The surface this binder covers is a strand-rich face of a small protein, edged by loops. Glycines leave much of it without side chains, so its strand backbones lie open between patches of isoleucine and valine. The target is the molybdenum-pterin-binding protein MopB from Neisseriaceae, and the chain used here may be only one domain of it.

Target sequence: MKTSARNRFGGIIQDVQTLNGVCEVTVQCGDTTIISQISPQAQARLQPKVGSGAVVMVKAPFIILMTEIEPLRLSAENVLHGTVVRLEKGAVNHTVMLELFDGLTVTATITLHSSENLDIHIGQKMAAVFNAANTILGVM

The binder is a minibinder of 86 residues, and a single helix, its first, supplies all the contacts.

Starting binder sequence: HHHHSSELEELIEKLERLIKKVFRLKSYFFSAMFRIQQYLEDDDDDDPELRRELKKLYRIFRRVMRLLERLLERLQELLEKLKENQ

The two are predicted to dock like this:
């Protein structure tokens, strides 16, 4: 599979829940879980099953980078804590790669202004935050 | 419910924990296989020895995945039978 999405999380479907016309699929990727949201039409087409292999994809611009979240609570289903291991500085955008404690990586693309406001540097602890609704689920 | 610890209840809890560990282990191998597949689909062609070794590792991981799937099925069947005897 080749894709322009920089974030691709391969794992095993742990749970499939449908409530009020929204289907949430929980994918176990080692020690990290990723939640994807799919429409009822997609659920009928894909028929995701617990124990099956899956890929969750999310584009780098959809990742929100945050620090010092507490005591704020977030509506986002995916809050992944990690450490900055790579910072690529472009003319208008910076690309930031976080490494999670289990070695999984998450890549965010943010504006130069945001990068300066966050004072991003290698070794910094940050959270990658994104909604399940902004992901694409692929099933095996 | 747990008003008193029983040997059966303790066994069920241990089996549930083991099942979760096996599921997590399965997910590690799948995630590793996925990363290997993604690397191999990138046609940089800069290290044919590494690519050969990664293909061998992928096949080993696939065999481990099949074994873990069978183990998980057996553990879940055992758990179901134990819960029927409560």
């Amino acid at each position: 599979m080749k894709t322009s999405a920089r974030n691709r999380f391969g794992g095993i479907i742990q749970d499939v829940q449908t409530l009020n016309g929204v289907c949430e699929v929980t994918v176990q990727c080692g020690d990290t879980t990723i939640i994807s949201q799919i429409s009822p039409q997609a659920q009928a087409r894909l028929q995701p099953k617990v124990g099956s292999g899956a890929v969750v994809m999310v584009k780098a611009p959809f990742i929100i980078l945050m620090t010092e979240i507490e005591p704020l609570r977030l509506s986002a289903e995916n809050v992944l804590h990690g450490t900055v291991v790579r910072l690529e500085k472009g003319a208008v955008n910076h690309t930031v790669m976080l490494e999670l404690f289990d070695g999984l990586t998450v890549t965010a693309t943010i504006t130069l202004h945001s990068s300066e406001n966050l004072d991003i540097h290698i070794g910094q602890k940050m959270a990658a935050v994104f909604n399940a609704a902004n992901t694409i689920l692929g099933v095996m | 419910h747990h008003h008193h610890s029983s040997e059966l209840e303790e066994l069920i809890e241990k089996l549930e924990r083991l099942i979760k560990k096996v599921f997590r282990l399965k997910s590690y191998f799948f995630s590793a296989m996925f990363r290997i597949q993604q690397y191999l689909e990138d046609d940089d062609d800069d290290d044919p020895e590494l690519r050969r070794e990664l293909k061998k590792l992928y096949r080993i991981f696939r065999r481990v995945m099949r074994l873990l799937e069978r183990l998980l099925e057996r553990l879940q069947e055992l758990l179901e039978k134990l819960k029927e005897n409560q």

Along that helix, binder residues F23, K26 and S27 met target I12, with F23 also on Q14 and S27 on Q28. The side chains of K26 and S27 hydrogen-bonded to the backbones of target G51 and G30. R24 formed a salt bridge with target D31, and Y28 packed on G30 and D31 and hydrogen-bonded to D31. Further along, F30 lay across target G10, G11, I12, G53 and M140, while F34 sat against M1, R8, G10 and V55. Q38 hydrogen-bonded to target R8, and E41 touched M1 and hydrogen-bonded to its backbone.

Structures and outcomes alike are computed, not measured: each verdict on binding reflects how a structure prediction model scored the interface.

The first step paired the mutations F34Y and Q38M. F34 packed on target M1, R8, G10 and V55, and Q38 hydrogen-bonded to R8. Predicted affinity was lower, and the parent sequence stayed as it was. Y34 kept R8, G10 and V55 but exchanged M1 for M140, while M38 packed on R8 without the hydrogen bond. The hydroxyl that tyrosine adds may have suited this largely apolar pocket poorly, though the two changes were not separated.

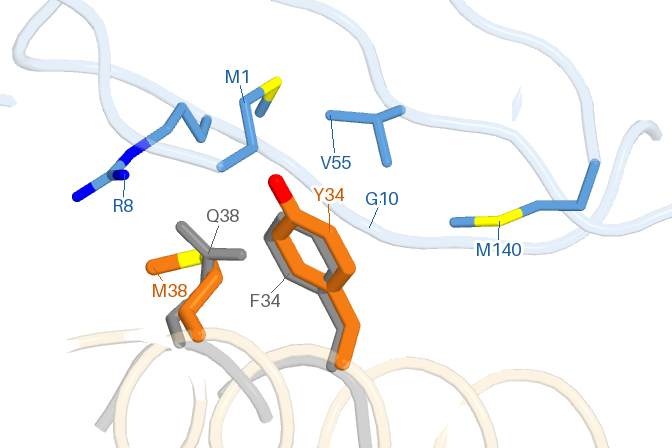
Close-up of F34Y and Q38M, with the old side chains gray, the new ones orange and target residues M1, R8, G10, V55 and M140 blue. Only one of the repeated predictions is pictured each time, with dashes for its possible hydrogen bonds; the text goes by what most predictions agree on, which may be fewer bonds.

The second step joined F23L, at a residue packed on target I12 and Q14, with Y28T, at one that packed on G30 and D31 and hydrogen-bonded to D31. The variant was predicted to bind about as tightly as the parent sequence, which was kept. L23 moved its contact to target V50, T28 only grazed G30, and binder R24 gained packing on Q28. Those contacts may have offset some of the loss, but they do not fully explain why so little changed.

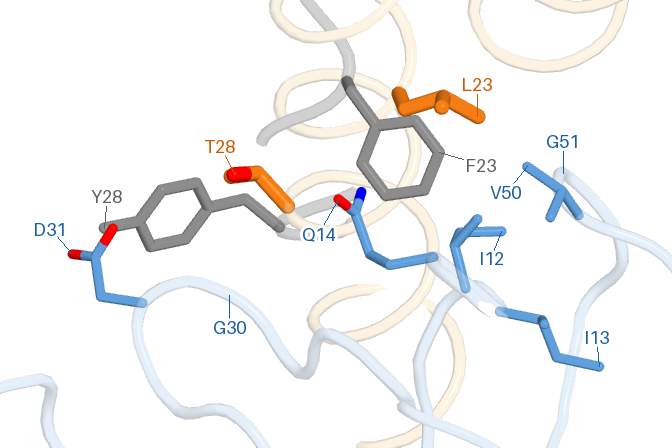
Close-up of F23L and Y28T beside target residues I12, Q14, G30, D31 and V50.

Three mutations made up the next step: S27D, Y28N and F34H. S27 packed on target I12 and Q28 and hydrogen-bonded to the backbone of G30; Y28 engaged G30 and D31; F34 filled the space by M1, R8, G10 and V55. The modelled interaction became far weaker, so the parent sequence was unchanged. The model could not place the variant reliably, which leaves no new contacts to read. One possible contributor is D27, which brought a negative charge into the neighborhood of target D31.

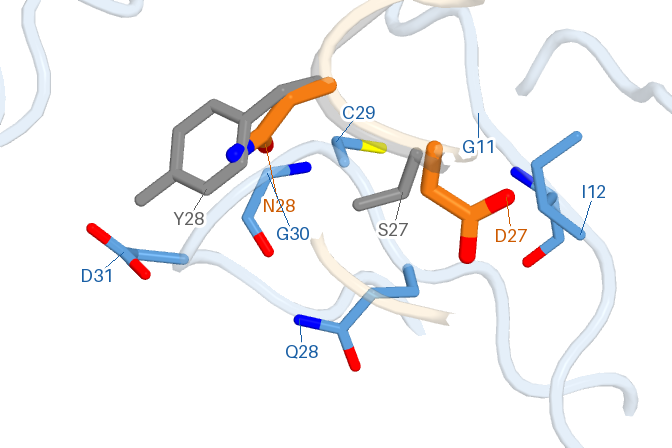
Close-up of S27D and Y28N, with the variant laid onto the earlier design's pose, near target residues I12, Q28, G30 and D31.

Next, F34L was combined with E41S. F34 still had its contacts with target M1, R8, G10 and V55, and E41 packed on M1 and hydrogen-bonded to its backbone. This pair was predicted to bind much more weakly and was dropped. Again the placement was too uncertain to show what the new residues touched. Leucine lacks the aromatic ring of phenylalanine and serine lacks the charge of glutamate; either loss could have mattered.

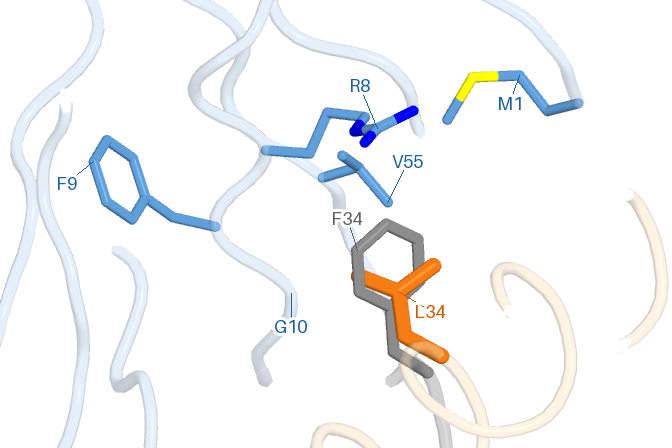
Close-up of F34L beside target residues M1, R8, G10 and V55.

The fifth step brought F23L back, now with S31G and Q38K. F23 packed on target I12 and Q14, S31 made only slight contact with G10, and Q38 hydrogen-bonded to R8. Predicted affinity was essentially level with that of the parent sequence, which again stood. L23 held Q14 and reached V50 but left I12, and G31 had no lasting contact. K38 packed on R8 despite the like charge, so the hydrogen bond from Q38 may have counted for little. Binder R24 also gained a hydrogen bond to the backbone of G30, which could have compensated for some losses.

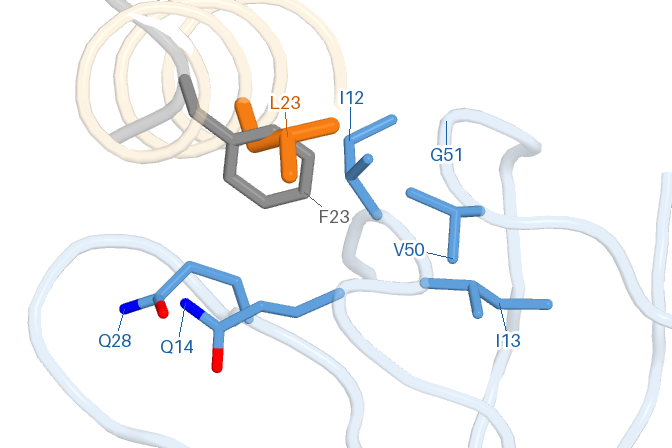
Close-up of F23L beside target residues I12, Q14 and V50.

Step six tested F23I, R24K and R74K together. F23 packed on target I12 and Q14, R24 formed the salt bridge with D31, and R74, on the second helix, touched nothing on the target. The trio was predicted to bind more tightly and became the new parent sequence. I23 held both I12 and Q14, while K24 kept the salt bridge and packed on Q28, G30 and D31. K74 remained clear of the target. A compact, branched apolar side chain at 23 may suit the strand surface, but the gain cannot be assigned to one mutation.

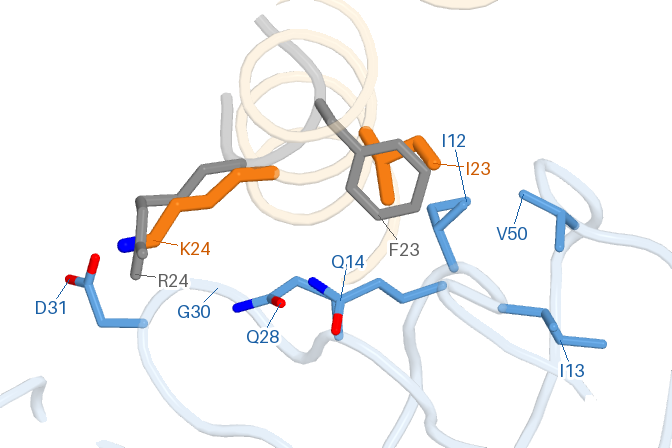
Close-up of F23I and R24K beside target residues I12, Q14, Q28, G30 and D31.

From this new parent sequence, K26F and F30I were tried. K26 packed on target I12 and hydrogen-bonded to the backbone of G51, and F30 covered G10, G11, I12, G53 and M140. The modelled interaction weakened greatly, and neither mutation was kept. No dependable position emerged for the new side chains. Isoleucine is smaller than phenylalanine and has no ring, so it may have covered the glycine-rich surface less well, although K26F could equally have been at fault.

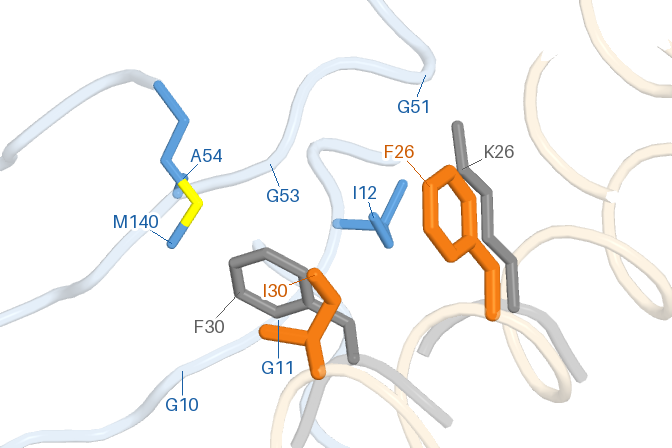
Close-up of K26F and F30I beside target residues G10, G11, I12, G51, G53 and M140.

Y28V came next, along with N85L. Y28 packed on target G30 and D31 and hydrogen-bonded to D31, whereas N85, far down the second helix, had no target contact. The double mutant was predicted to bind more weakly and was set aside. V28 only brushed G30, and L85 stayed away from the target. Valine cannot replace tyrosine's hydrogen bond to D31, which is a likely reason. Yet Y28T had lost the same bond at no clear predicted cost, in a different parent sequence and beside F23L, so the bond may not be the whole story.

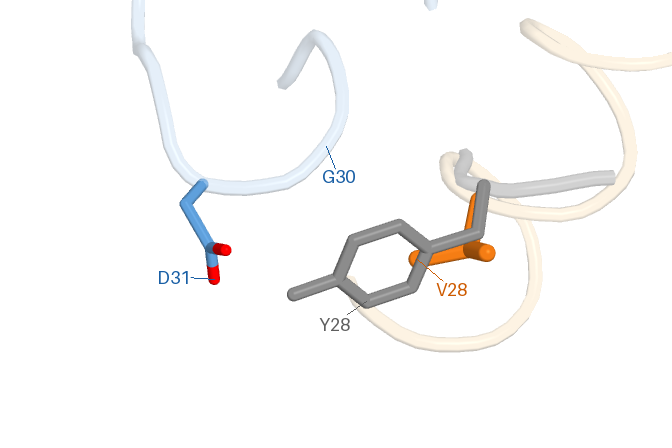
Close-up of Y28V beside target residues G30 and D31.

The following step changed K26M and S31Q. K26 packed on target I12 and hydrogen-bonded to the backbone of G51; S31, in this parent sequence, hydrogen-bonded to the backbone of G10. Predicted affinity was higher, and both mutations were carried forward. M26 gave up the hydrogen bond but packed on I12 and G51, while Q31 kept the bond to G10 and added packing on C29. Nearby, I23 reached Q28 and F30 reached A54, though F34 let go of R8 and G10. The longer side chain at 31 and the apolar one at 26 may both have improved the packing.

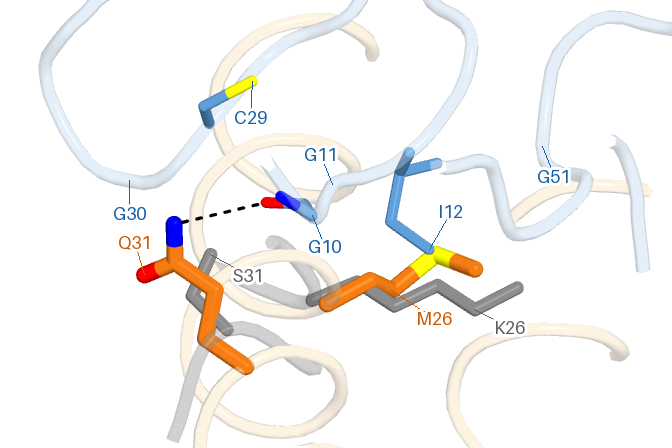
Close-up of K26M and S31Q beside target residues G10, I12, C29 and G51.

With M26 and Q31 in place, I19M, K20R and L78R were introduced. Only K20 had touched the target, packing on Q14. The outcome was no clear change, and the parent sequence was retained. R20 made just a glancing contact with Q14, and M19 and R78 made none. Since arginine keeps lysine's positive charge, the swap at 20 may simply have been a mild one.

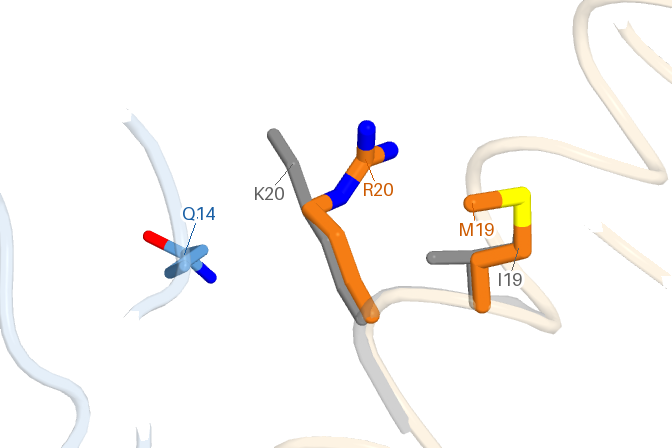
Close-up of I19M and K20R beside target residue Q14.

K20R returned in the next step, with D42E in the loop that follows the first helix. K20 packed on target Q14; D42 had no target contact. The modelled interaction was about as strong as before, and the parent sequence remained in use. R20 again lay only loosely against Q14, and E42 kept both its negative charge and its distance from the target. Little at the interface had changed, which fits the result.

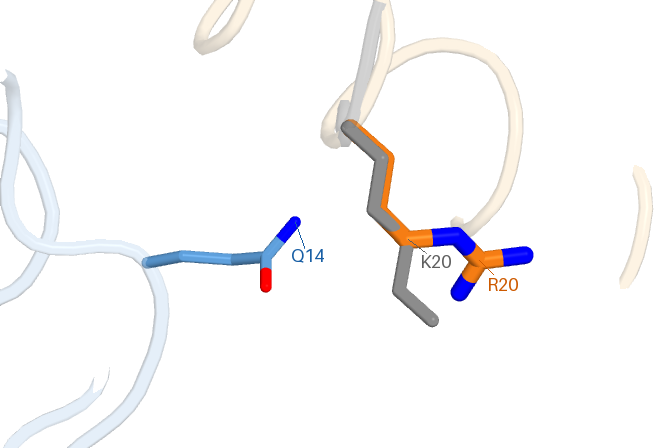
Close-up of K20R, as tried with D42E, beside target residue Q14.

Step twelve combined I23F, S27A and Y28H. I23 packed on target I12, Q14 and Q28, S27 on I12 and Q28 with its hydrogen bond to the backbone of G30, and Y28 on G30 and D31 with a hydrogen bond to D31. The triple mutant was predicted to bind far more weakly and was rejected. F23 touched I12, I13, Q14 and Q28, and H28 kept all of tyrosine's contacts, but A27 held only Q28. K24, M26 and F30 also lost contacts with Q28, I12 and A54, while F34 regained R8 and G10 and E41 packed on M1. Alanine cannot make serine's side-chain hydrogen bond, one plausible part of the loss.

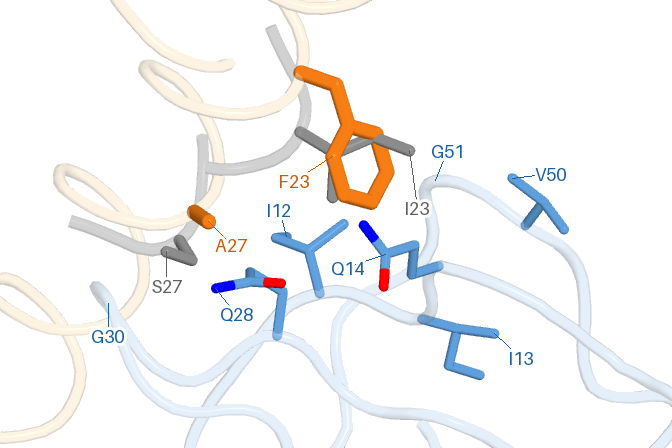
Close-up of I23F and S27A beside target residues I12, I13, Q14, Q28 and G30.

Another step then paired K20R with E10R. K20 packed on target Q14, while E10, near the start of the first helix, touched nothing. Predicted affinity hardly moved, and the parent sequence was kept. R20 barely met Q14, and R10 stayed clear of the target despite reversing the charge there. Distance from the interface is the simplest explanation for the indifference at 10.

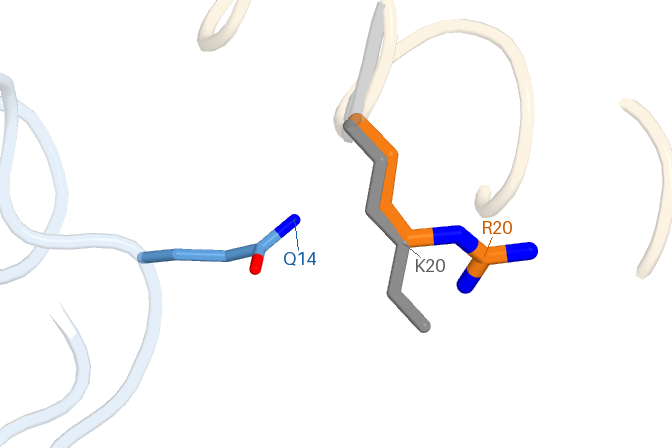
Close-up of K20R, as tried with E10R, beside target residue Q14.

I23L, S27N and E41Y followed. I23 packed on target I12, Q14 and Q28; S27 packed on I12 and Q28 and hydrogen-bonded to the backbone of G30; E41 hydrogen-bonded to the backbone of M1. The modelled interaction became much weaker, and the parent sequence was left alone. L23 touched only V50, N27 kept its hydrogen bond but not its packing, and Y41 skimmed M1 and K2. K24 lost Q28 and its salt bridge with D31, and Y28 lost G30, against small gains by Q31 on G30 and F34 on G10. The lost attraction between opposite charges probably contributed, but no single mutation can be blamed.

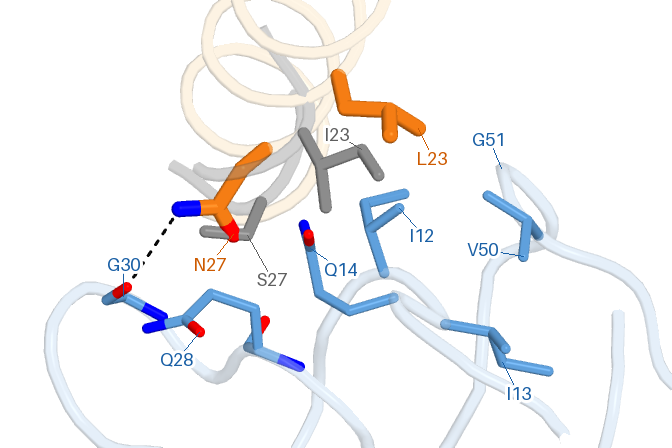
Close-up of I23L and S27N beside target residues I12, Q14, Q28, G30 and V50.

The next three mutations were M26I, S27N and F30N. M26 packed on target I12 and G51, S27 had its packing and its hydrogen bond to G30, and F30 spanned G10, G11, I12, G53, A54 and M140. The variant was predicted to bind far more weakly and was not adopted. Its pose was too unsure for contacts to be assigned. Exchanging a large aromatic ring for a small polar side chain at 30 is a likely contributor, though the other two changes may have added to it.

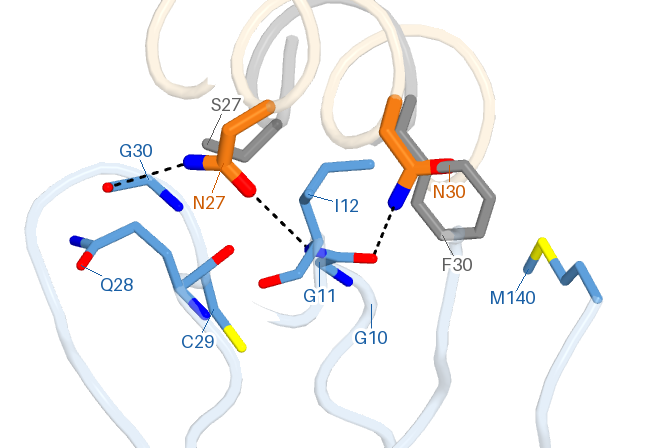
Close-up of S27N and F30N beside target residues G10, G11, I12, Q28, G30 and M140.

K20R was then tested with R63K. K20 packed on target Q14, and R63, on the second helix, had no target contact. Binding was predicted to be much the same, so nothing was carried forward. R20 once more made slight contact with Q14, and K63 made none. Both mutations preserved positive charge, in keeping with the small effect.

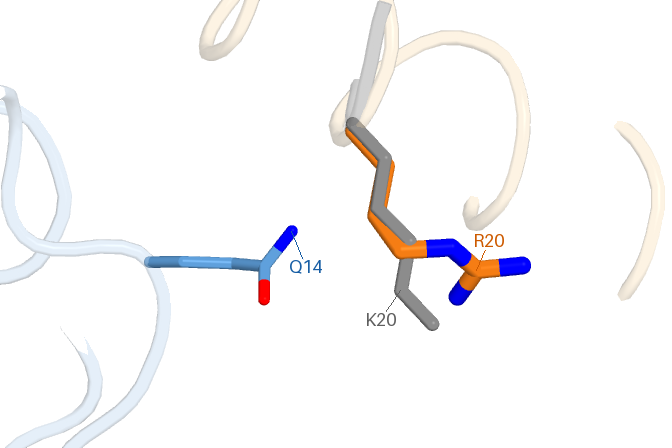
Close-up of K20R, as tried with R63K, beside target residue Q14.

The last step made two small apolar exchanges, I23V and M26L. I23 packed on target I12, Q14 and Q28, and M26 on I12 and G51. The pair was predicted to bind more weakly, and the parent sequence stood. V23 kept all three contacts, but L26 held I12 and lost G51. Leucine's side chain is shorter than methionine's, which may explain the lost contact; valine's smaller size may also have played a part.

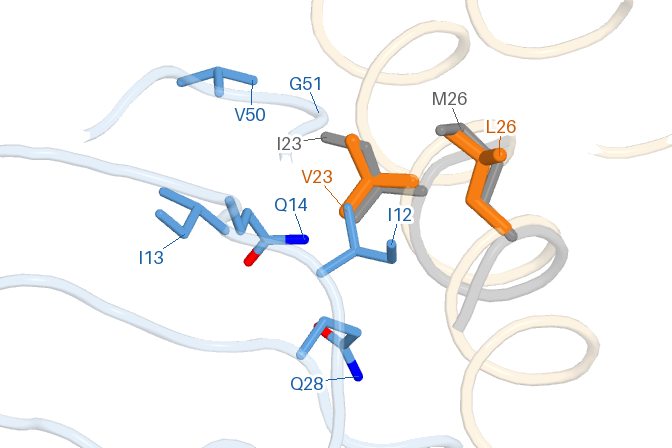
Close-up of I23V and M26L beside target residues I12, Q14, Q28 and G51.

The best design was therefore the parent sequence set by K26M and S31Q, which also carried F23I, R24K and R74K. Its predicted affinity was far higher than that of the starting design.

Final binder sequence: HHHHSSELEELIEKLERLIKKVIKLMSYFFQAMFRIQQYLEDDDDDDPELRRELKKLYRIFRRVMRLLERLLEKLQELLEKLKENQ

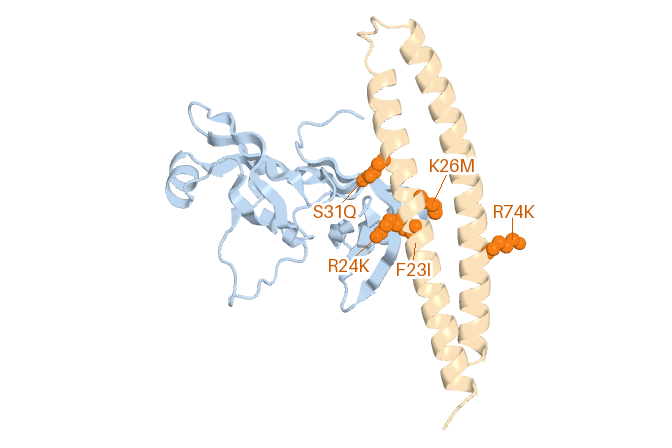
The whole final complex, with the target pale blue, the binder pale orange, and the side chains that differ from the start (I23, K24, M26, Q31 and K74) as orange spheres.

Taken together, the predictions favor a helix that lays apolar side chains over this target's glycine-rich strands and places polar ones where backbone or charge is within reach. At 23, isoleucine on target I12, Q14 and Q28 was favored; phenylalanine, leucine and valine did not improve on it, though always in company. At 26, methionine on I12 and G51 looked better than lysine or leucine, again in paired changes. F30 and F34 appear to need their aromatic rings: every replacement tried came in a variant predicted to be weaker, F34Y included, although none was tested alone.

Among the polar positions, a positive charge at 24 suits target D31, and glutamine at 31 can hydrogen-bond to the backbone of G10 while packing on C29. Serine at 27 is best left in place, since aspartate, alanine and asparagine all appeared in much weaker variants, even where asparagine kept the hydrogen bond to G30. Tyrosine at 28 is a sensible choice beside D31, but the neutral result with threonine leaves its importance open. E41, at the backbone of M1, is also worth keeping, with the caution that its replacements were never isolated.

Position 20 tolerated arginine in place of lysine in every combination tried, and residues facing away from the target offered little to gain. What the predictions advise against is a negative charge near D31, a small or polar residue in place of F30, and several simultaneous changes among the central contacts, which make any loss hard to trace.